Fitting an antibody to the helical face of a response regulator domain

The surface this antibody covers is mostly one helix, where hydrophobic side chains lie among arginines and lysines. The loop leading into that helix, a neighbouring strand and a short segment from later in the chain complete the patch. It belongs to a response regulatory domain-containing protein from Hyphomicrobiales, and the binder is an antibody Fv of 226 residues.

Target sequence: MALILLIEDTVLVRITLRKFLEKAGHEVVDCAGGIEGLRLFSGQRFDLVVTDLWMQAGDGLDFIRSARSADSGIPILAITGGDPRSPLSTSAEAARGVGASDVVMKPVTKAALVAAVSHLLANASTQSLAKGDCIGV

Starting antibody: VH: EVQLVESGGGLVKPGGSLRLSCAASGYTFDDDVFHWVRQAPGKGLEWIGYIELLSGKKHYNEKFKTRFTISVDKAKNSAYLQMNSLRAEDTAVYYCTRTDEYIPAFAYWGQGTLVTVSS VL: DIQMTQSPSSLSASVGDRVTITCRASEDIYAFLAWYQQKPGKVPKLLIYDADKLQTGVPSRFSGTGSGTDYTLTISSLQPEDVATYFCQQLLEEYTTFGQGTKLEIK

In silico complex, binder last:
């Protein structure tokens, strides 16, 4: 059971991903863009973030960069798909470069999403013990 | 109460164009998604595509993407289907439908508007 | 695209019969499946969403089951007003697809 921030601008994709995560036993707070995502991220603590990269205004990478600056340890799962402006392999490399913990390619199966989230939550639990606290509160 | 009203159907010759409208009323919410679905006489349901009202993001069944364009007018809470290069096989009742943020299914349907493509 | 195959394509049954309609997806759809009823001359009406959740106002004689690729709509005791064509629909992805329909008639 984890509290997950989900950022996805496509309504139908966001509903699908939320349901996958909720059926896996997680609590989800979702939003349609990186600006609102950063407001939510700053306003409460999350155990994991799932974010699309290719949102309108291209703010998925900006979200990851900003969230990683605020919390060096929180797991961030990037979701990426085809975009006529850039290849998928370049998007995955860019996401990891700005601080994504892992990347899942669209279309996202339930199995792939749930497995990636479970893996990242398990690793974060180990790192949290080693890291202590990232803010000291 | 949510209501959807389609209009703009009628008789058109092959190669012609029509623009269908779908007006939503009864309430507004942040992430309306409008779908267009058609049904040829005596046949099943065929999904055409969707558009998100606020963002304008849209997606098409590949079958239609070269001839049909979906658009929105946010101020009128309305979606449109522009149909070009019409063929006899496009004769159908055209519906607009909506999904709900919490019910992933077409819970709201308009009454439909008939398009007849005939010489 | 995910193909949806309904069976049977048509059936006749008597009032009071238990009626079963099946829908098979070409791949796992994780219960993102809806059932619709379309009475003659009417618009489609949502019966069931998420494979097994009954829409508000739908009689309890309707039920849905299934998982993976195989899904079933059941009418526990057929009524005269249930004469309709029934459609399944997958809503897993941004591309949604309908089954071809099952026409139900009363003997």
């Amino acid at each position: 059971m984890a509290l997950i921030l989900l950022i996805e601008d496509t309504v139908l994709v966001r509903i699908t991903l939320r349901k996958f995560l909720e059926k896996a036993g997680h609590e989800v707070v979702d939003c349609a863009g990186g600006i609102e995502g950063l407001r939510l991220f700053s306003g409460q603590r999350f155990d994991l973030v799932v974010t699309d990269l290719w949102m309108q205004a291209g703010d998925g990478l900006d979200f990851i960069r900003s969230a990683r600056s605020a919390d060096s340890g929180i797991p961030i799962l990037a979701i990426t798909g085809g975009d006529p402006r850039s290849p998928l392999s370049t998007s995955a490399e860019a996401a990891r470069g700005v601080g994504a913990s892992d990347v899942v390619m669209k279309p996202v199966t339930k199995a792939a999403l749930v497995a990636a989230v479970s893996h990242l939550l398990a690793n974060a639990s180990t790192q949290s013990l080693a890291k202590g606290d990232c803010i000291g509160v | 109460e949510v209501q959807l009203v389609e209009s703009g159907g009628g008789l058109v010759k092959p190669g012609g164009s029509l623009r269908l409208s779908c007006a939503a009323s009864g309430y507004t919410f942040d992430d309306d998604v409008f779908h267009w679905v058609r049904q040829a006489p005596g046949k099943g349901l065929e999904w055409i595509g969707y558009i998100e009202l606020l963002s304008g993001k849209k997606h098409y069944n590949e079958k239609f993407k070269t001839r049909f364009t979906i658009s929105v007018d946010k101020a009128k809470n309305s979606a449109y289907l522009q149909m070009n290069s019409l063929r006899a096989e496009d004769t159908a009742v055209y519906y607009c439908t909506r999904t709900d943020e919490y019910i992933p299914a077409f819970a709201y349907w308009g009454q439909g508007t008939l398009v007849t493509v005939s010489s | 695209d995910i193909q949806m195959t309904q069976s049977p394509s048509s059936l006749s049954a008597s009032v009071g019969d238990r009626v079963t309609i099946t829908c098979r997806a070409s791949e796992d759809i994780y219960a993102f499946l809806a059932w619709y009823q379309q009475k003659p001359g009417k618009v489609p009406k949502l019966l069931i969403y998420d494979a097994d959740k009954l829409q508000t106002g739908v009689p309890s004689r309707f039920s849905g089951t299934g998982s993976g690729t195989d899904y079933t709509l059941t009418i526990s005791s057929l009524q005269p007003e249930d004469v309709a064509t029934y459609f399944c629909q997958q809503l897993l992805e941004e591309y949604t697809t309908f089954g071809q329909g099952t026409k139900l008639e009363i003997k």

Every structure here is predicted, and every verdict on binding is calculated from those models, not measured. Antibody residues carry H: or L: for the heavy or light chain, and target residues have no prefix. Numbering is sequential along each chain. Each design is made from the best one so far, called the parent sequence.

At the start, the heavy chain holds the beginning of the helix. H:D31 and H:K57 form salt bridges with R14 and D9 respectively, H:E52 hydrogen bonds to the backbone of V11, and H:Y50 rests on L12. Further along, L:Y30 and L:F32 meet F20, while L:D50 pairs with K19.

Design 1 combines H:D31F, H:Y50K, H:K57Y and L:F32E, and predicted binding is much weaker. The mutations remove the charged partners of R14 and D9, and put charges where aromatic rings cover L12 and the patch of T16, K19 and F20. The antibody can no longer be placed reliably, so its new contacts are unknown and no single mutation can be blamed.

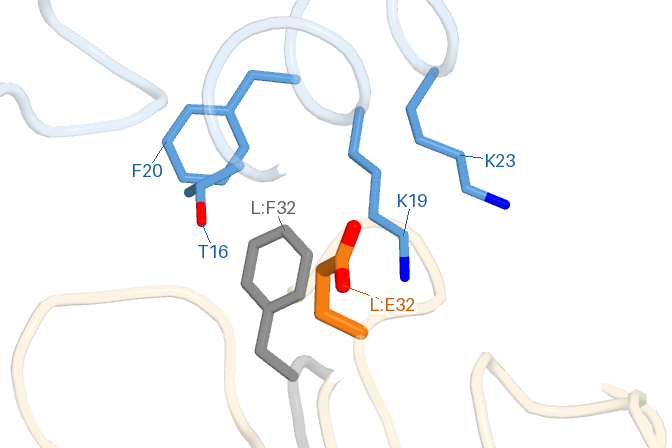
L:F32E beside target T16, K19, F20 and K23, with the old side chain in gray, the new one in orange and target residues in blue. Throughout, dashed lines are the polar contacts of just the one model drawn; the text goes by what most predictions agree on, which may be fewer bonds.

Design 2 carries H:D31G, H:T99V, H:Y102T and L:Y30F, a set disfavored by the calculation. Glycine cannot reproduce the salt bridge from H:D31 to R14, which is one plausible cost. H:T99 and H:Y102 only graze the target in the parent sequence, and L:Y30F retains the ring that lies against F20 and K110. The new complex is too uncertain to separate these effects.

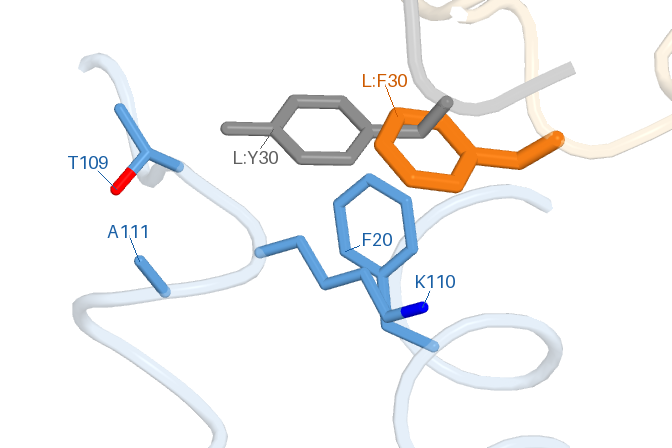
L:Y30F with target F20, T109, K110 and A111.

Design 3 makes the single mutation L:L92K, which is predicted to be very harmful. The leucine, in CDR-L3, just brushes T16 and F20, yet with lysine there is no dependable binding arrangement. A likely reason is the cost of shielding a charge from water beside F20, on a helix that is already positive.

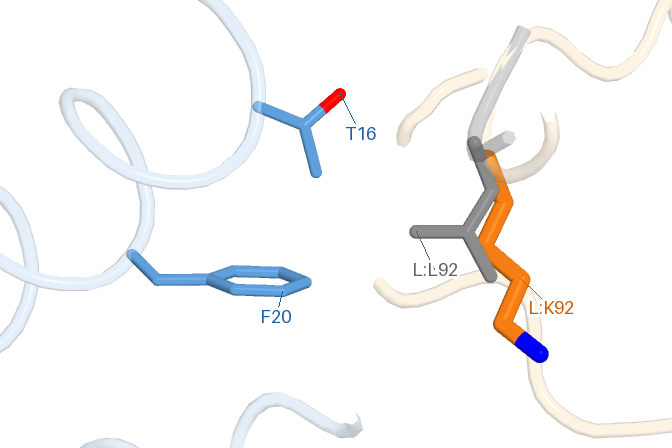
L:L92K laid onto the parent's pose, near target T16 and F20.

With H:H35F, H:Y50D, H:E52S and L:L92T in design 4, the modelled interface deteriorates. In the parent sequence, H:Y50 covers L12, H:H35 lightly touches it, and H:E52 reaches the V11 backbone. Aspartate is a poor cover for leucine and serine may be too short for that hydrogen bond, but without a trustworthy pose these remain guesses.

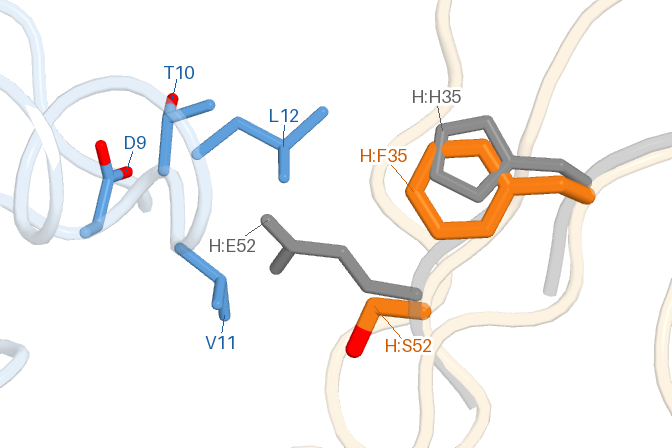
H:E52S and H:H35F laid onto the parent's pose, with target D9, T10, V11 and L12.

Design 5 tries H:E52D, and predicted binding is essentially unchanged. The shorter acid in CDR-H2 keeps the hydrogen bond to the V11 backbone but no longer nestles against that residue. Among the nearby shifts, H:S55 gains contact with D9 and H:K57 loses its hydrogen bond to T10. The backbone bond may be what matters most at this position. The mutation is not kept.

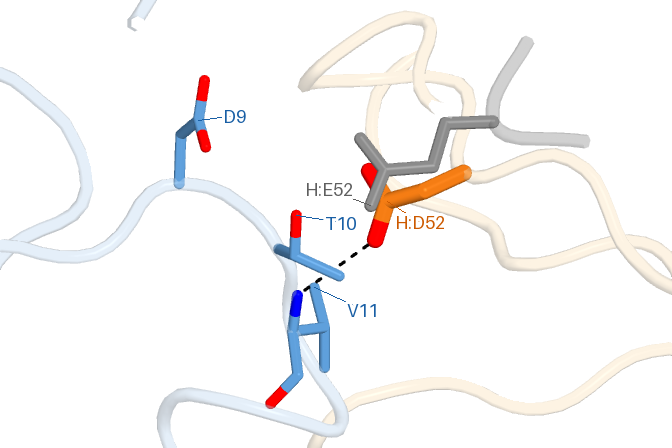
H:E52D with target D9, T10 and V11, the old binder laid onto the new pose.

H:P104V, in design 6, is predicted to be harmless. The proline in CDR-H3 sits at the fringe of I15 and K19, and valine makes fuller contact with I15. That extra packing brings no clear gain, so the starting antibody remains the parent sequence.

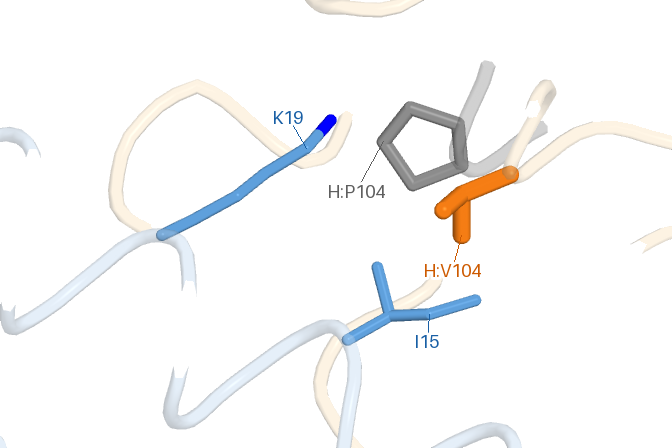
H:P104V next to target I15 and K19.

Design 7 introduces L:A31D, and predicted binding is stronger. The alanine in CDR-L1 has no lasting contact with the target, whereas aspartate forms a salt bridge with K23. The gain probably comes from giving a lysine a partner without sacrificing an existing interaction. L:D31 joins the parent sequence.

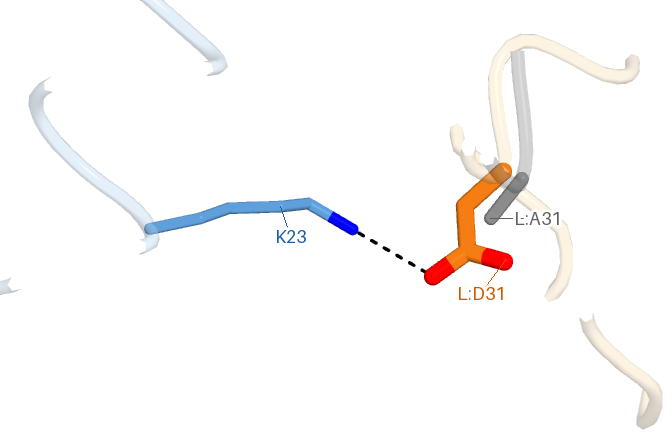
L:A31D and target K23.

Design 8 makes L:F32L, and the calculation is indifferent. The phenylalanine lies across T16, K19 and F20, while leucine reaches only T16 and K19. New contacts from H:P104 to I15 and from L:L92 to T16 may offset the loss. A smaller hydrophobic side chain seems acceptable here, though the parent sequence retains phenylalanine.

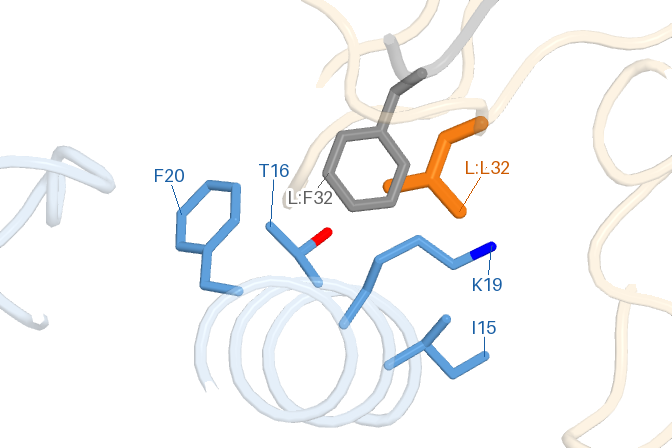
L:F32L among target I15, T16, K19 and F20.

In design 9, H:D31L, H:S55M and L:D50N together sharply reduce predicted binding. The two aspartates are the salt bridge partners of R14 and K19, while H:S55 only skims Q56. Neutralizing both acids is the likeliest explanation, although the model settles on no convincing complex in which to check it.

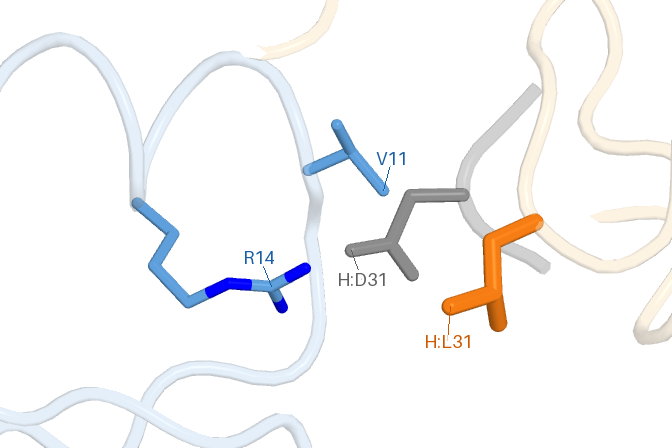
H:D31L laid onto the parent's pose, beside target V11 and R14.

Design 10 tests H:E101Y, which is favored by the calculation. This CDR-H3 glutamate makes only glancing contact with I15 in the parent sequence, and in the starting model it lies near the like charge of the target's D30. Tyrosine settles against I15, R18 and D30 and hydrogen bonds to the latter two. A neutral ring with a polar tip appears to suit this mixed patch, and it is carried forward.

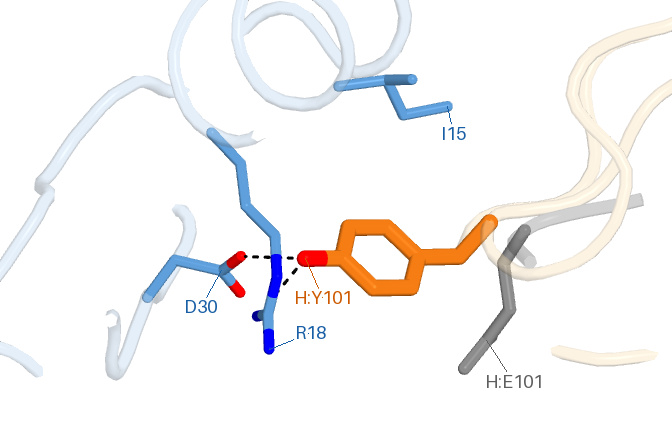
H:E101Y with target I15, R18 and D30.

Design 11 brings H:Y50Q, L:D31E and L:D50P, and the modelled interface deteriorates badly. The set removes the ring over L12, lengthens the acid paired with K23, and replaces the acid paired with K19 by a proline that could also distort CDR-L2. Any of these could contribute, and the binding geometry is left unresolved.

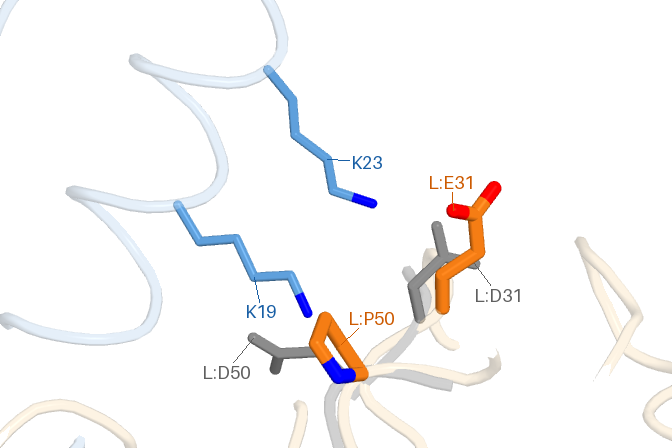
L:D31E and L:D50P laid onto the parent's pose, near target K19 and K23.

Design 12 groups H:H35V, L:F32E and L:L92M, and is strongly disfavored by the calculation. In the parent sequence, L:F32 lies against T16 and K19, L:L92 against F20, and H:H35 at the edge of L12. The variant has no reliable placement. Both designs containing L:F32E fare very poorly, suggesting that this spot needs hydrophobic cover despite the nearby lysine, but neither isolates the mutation.

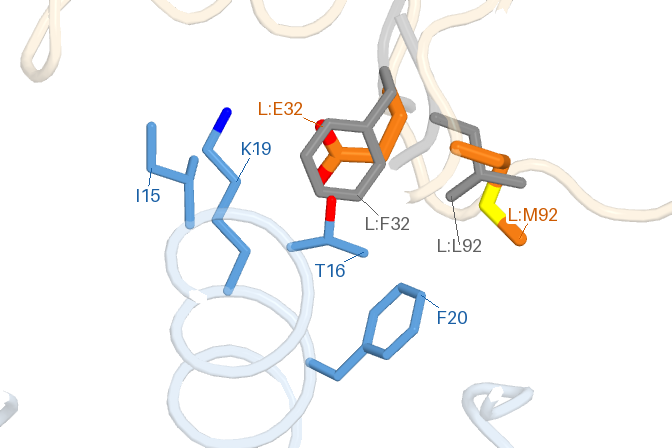
L:F32E and L:L92M with target I15, T16, K19 and F20.

For design 13 the mutation is L:E94I, and predicted binding is weaker. Glutamate touches both T10 and V13, while isoleucine keeps only V13. The neighbouring L:E93 also loses its packing and backbone hydrogen bond with T16, so the branched side chain may be shifting CDR-L3. The glutamate stays.

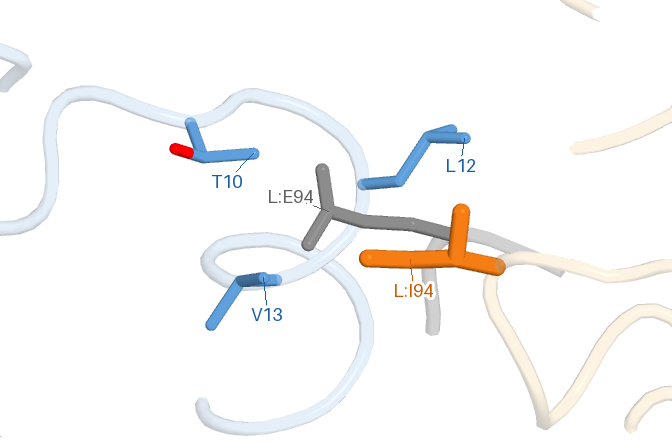
L:E94I beside target T10, L12 and V13.

Design 14 contains H:F29S, L:E93L and L:T96S, and leaves predicted binding about the same. Of these positions, only L:93 steadily touches the target. Leucine there preserves the interactions with T16 and adds V13. Elsewhere, L:L91 gains contact with L12 while H:Y101 loses its packing against D30. None of the mutations is retained.

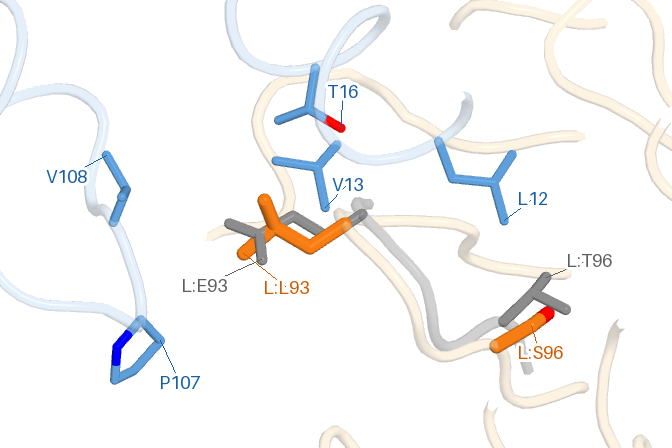
L:E93L and L:T96S with target L12, V13, T16, P107 and V108.

Design 15 combines H:K58T, H:P104D and L:E93F, and the modelled interface improves. L:F93 keeps the backbone hydrogen bond with T16 and spreads across V13, T16, L17, F20 and V108, a largely hydrophobic patch that leucine only partly covers. H:D104 maintains contact with I15 and adds a salt bridge to K19, while H:58 has no steady contact before or after. The ring and the acid are both plausible sources of the gain, and all three mutations enter the parent sequence.

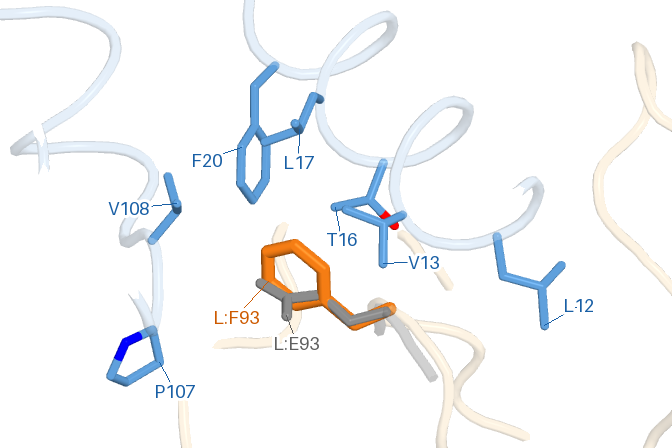
L:E93F among target residues including V13, T16, L17, F20 and V108.

Design 16 makes H:T28I, H:T99S, L:Y30H and L:L91Y, which together are predicted to be helpful. Histidine preserves the tyrosine's contacts with F20, K110 and K23, H:S99 eases away from L12, and neither H:I28 nor L:Y91 steadily touches the target. H:Y101 shifts its contacts away from V11, R14 and I15 toward R18 and D30. These changes do not clearly explain the gain. All four mutations are kept.

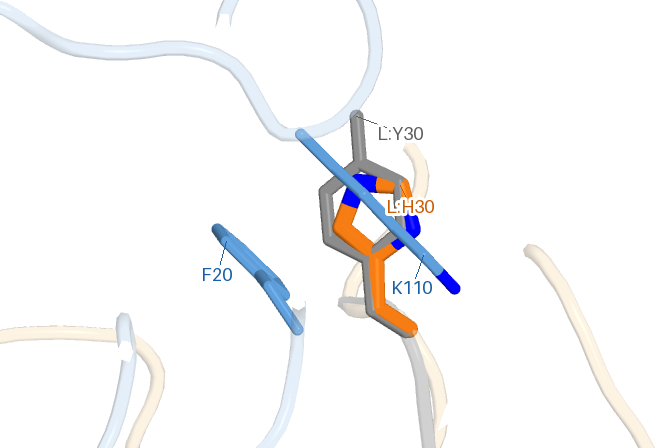
L:Y30H next to target F20 and K110.

Design 16 is the best overall, with a confidently modelled interface and predicted binding far stronger than at the start. It carries H:T28I, H:K58T, H:T99S, H:E101Y, H:P104D, L:Y30H, L:A31D, L:L91Y and L:E93F.

Final antibody: VH: EVQLVESGGGLVKPGGSLRLSCAASGYIFDDDVFHWVRQAPGKGLEWIGYIELLSGKTHYNEKFKTRFTISVDKAKNSAYLQMNSLRAEDTAVYYCTRSDYYIDAFAYWGQGTLVTVSS VL: DIQMTQSPSSLSASVGDRVTITCRASEDIHDFLAWYQQKPGKVPKLLIYDADKLQTGVPSRFSGTGSGTDYTLTISSLQPEDVATYFCQQYLFEYTTFGQGTKLEIK

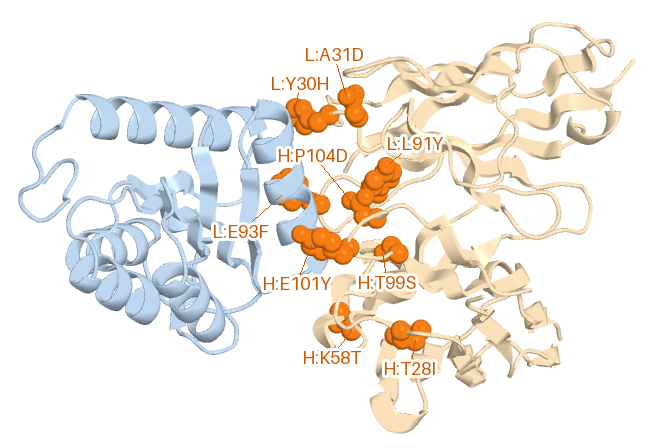
The whole final complex, with the target in pale blue, the binder in pale orange and side chains that differ from the start as orange spheres.

On this target, the predictions favor acids facing the basic side chains of the helix: H:D31 for R14, L:D50 and H:D104 for K19, and L:D31 for K23. Beside the target's own acids the pattern changes, with H:K57 meeting D9 and tyrosine preferred to glutamate at H:101, next to R18 and D30. The evidence is cleanest for L:D31 and H:Y101, each tested alone. At H:52, either acid can hold the V11 backbone.

Between those charges, the models favor hydrophobic cover: H:V33 and H:Y50 over the V11 and L12 patch, phenylalanine or leucine at L:32, and leucine at L:92. The best design also has a ring at L:30 against F20 and K110, and phenylalanine at L:93 reaching L17 and V108. The predictions argue directly against lysine at L:92 and isoleucine at L:94. Less certainly, because the mutations come in groups, they argue against removing the acids at H:31 and L:50, or placing charged or small polar side chains at H:50 and L:32.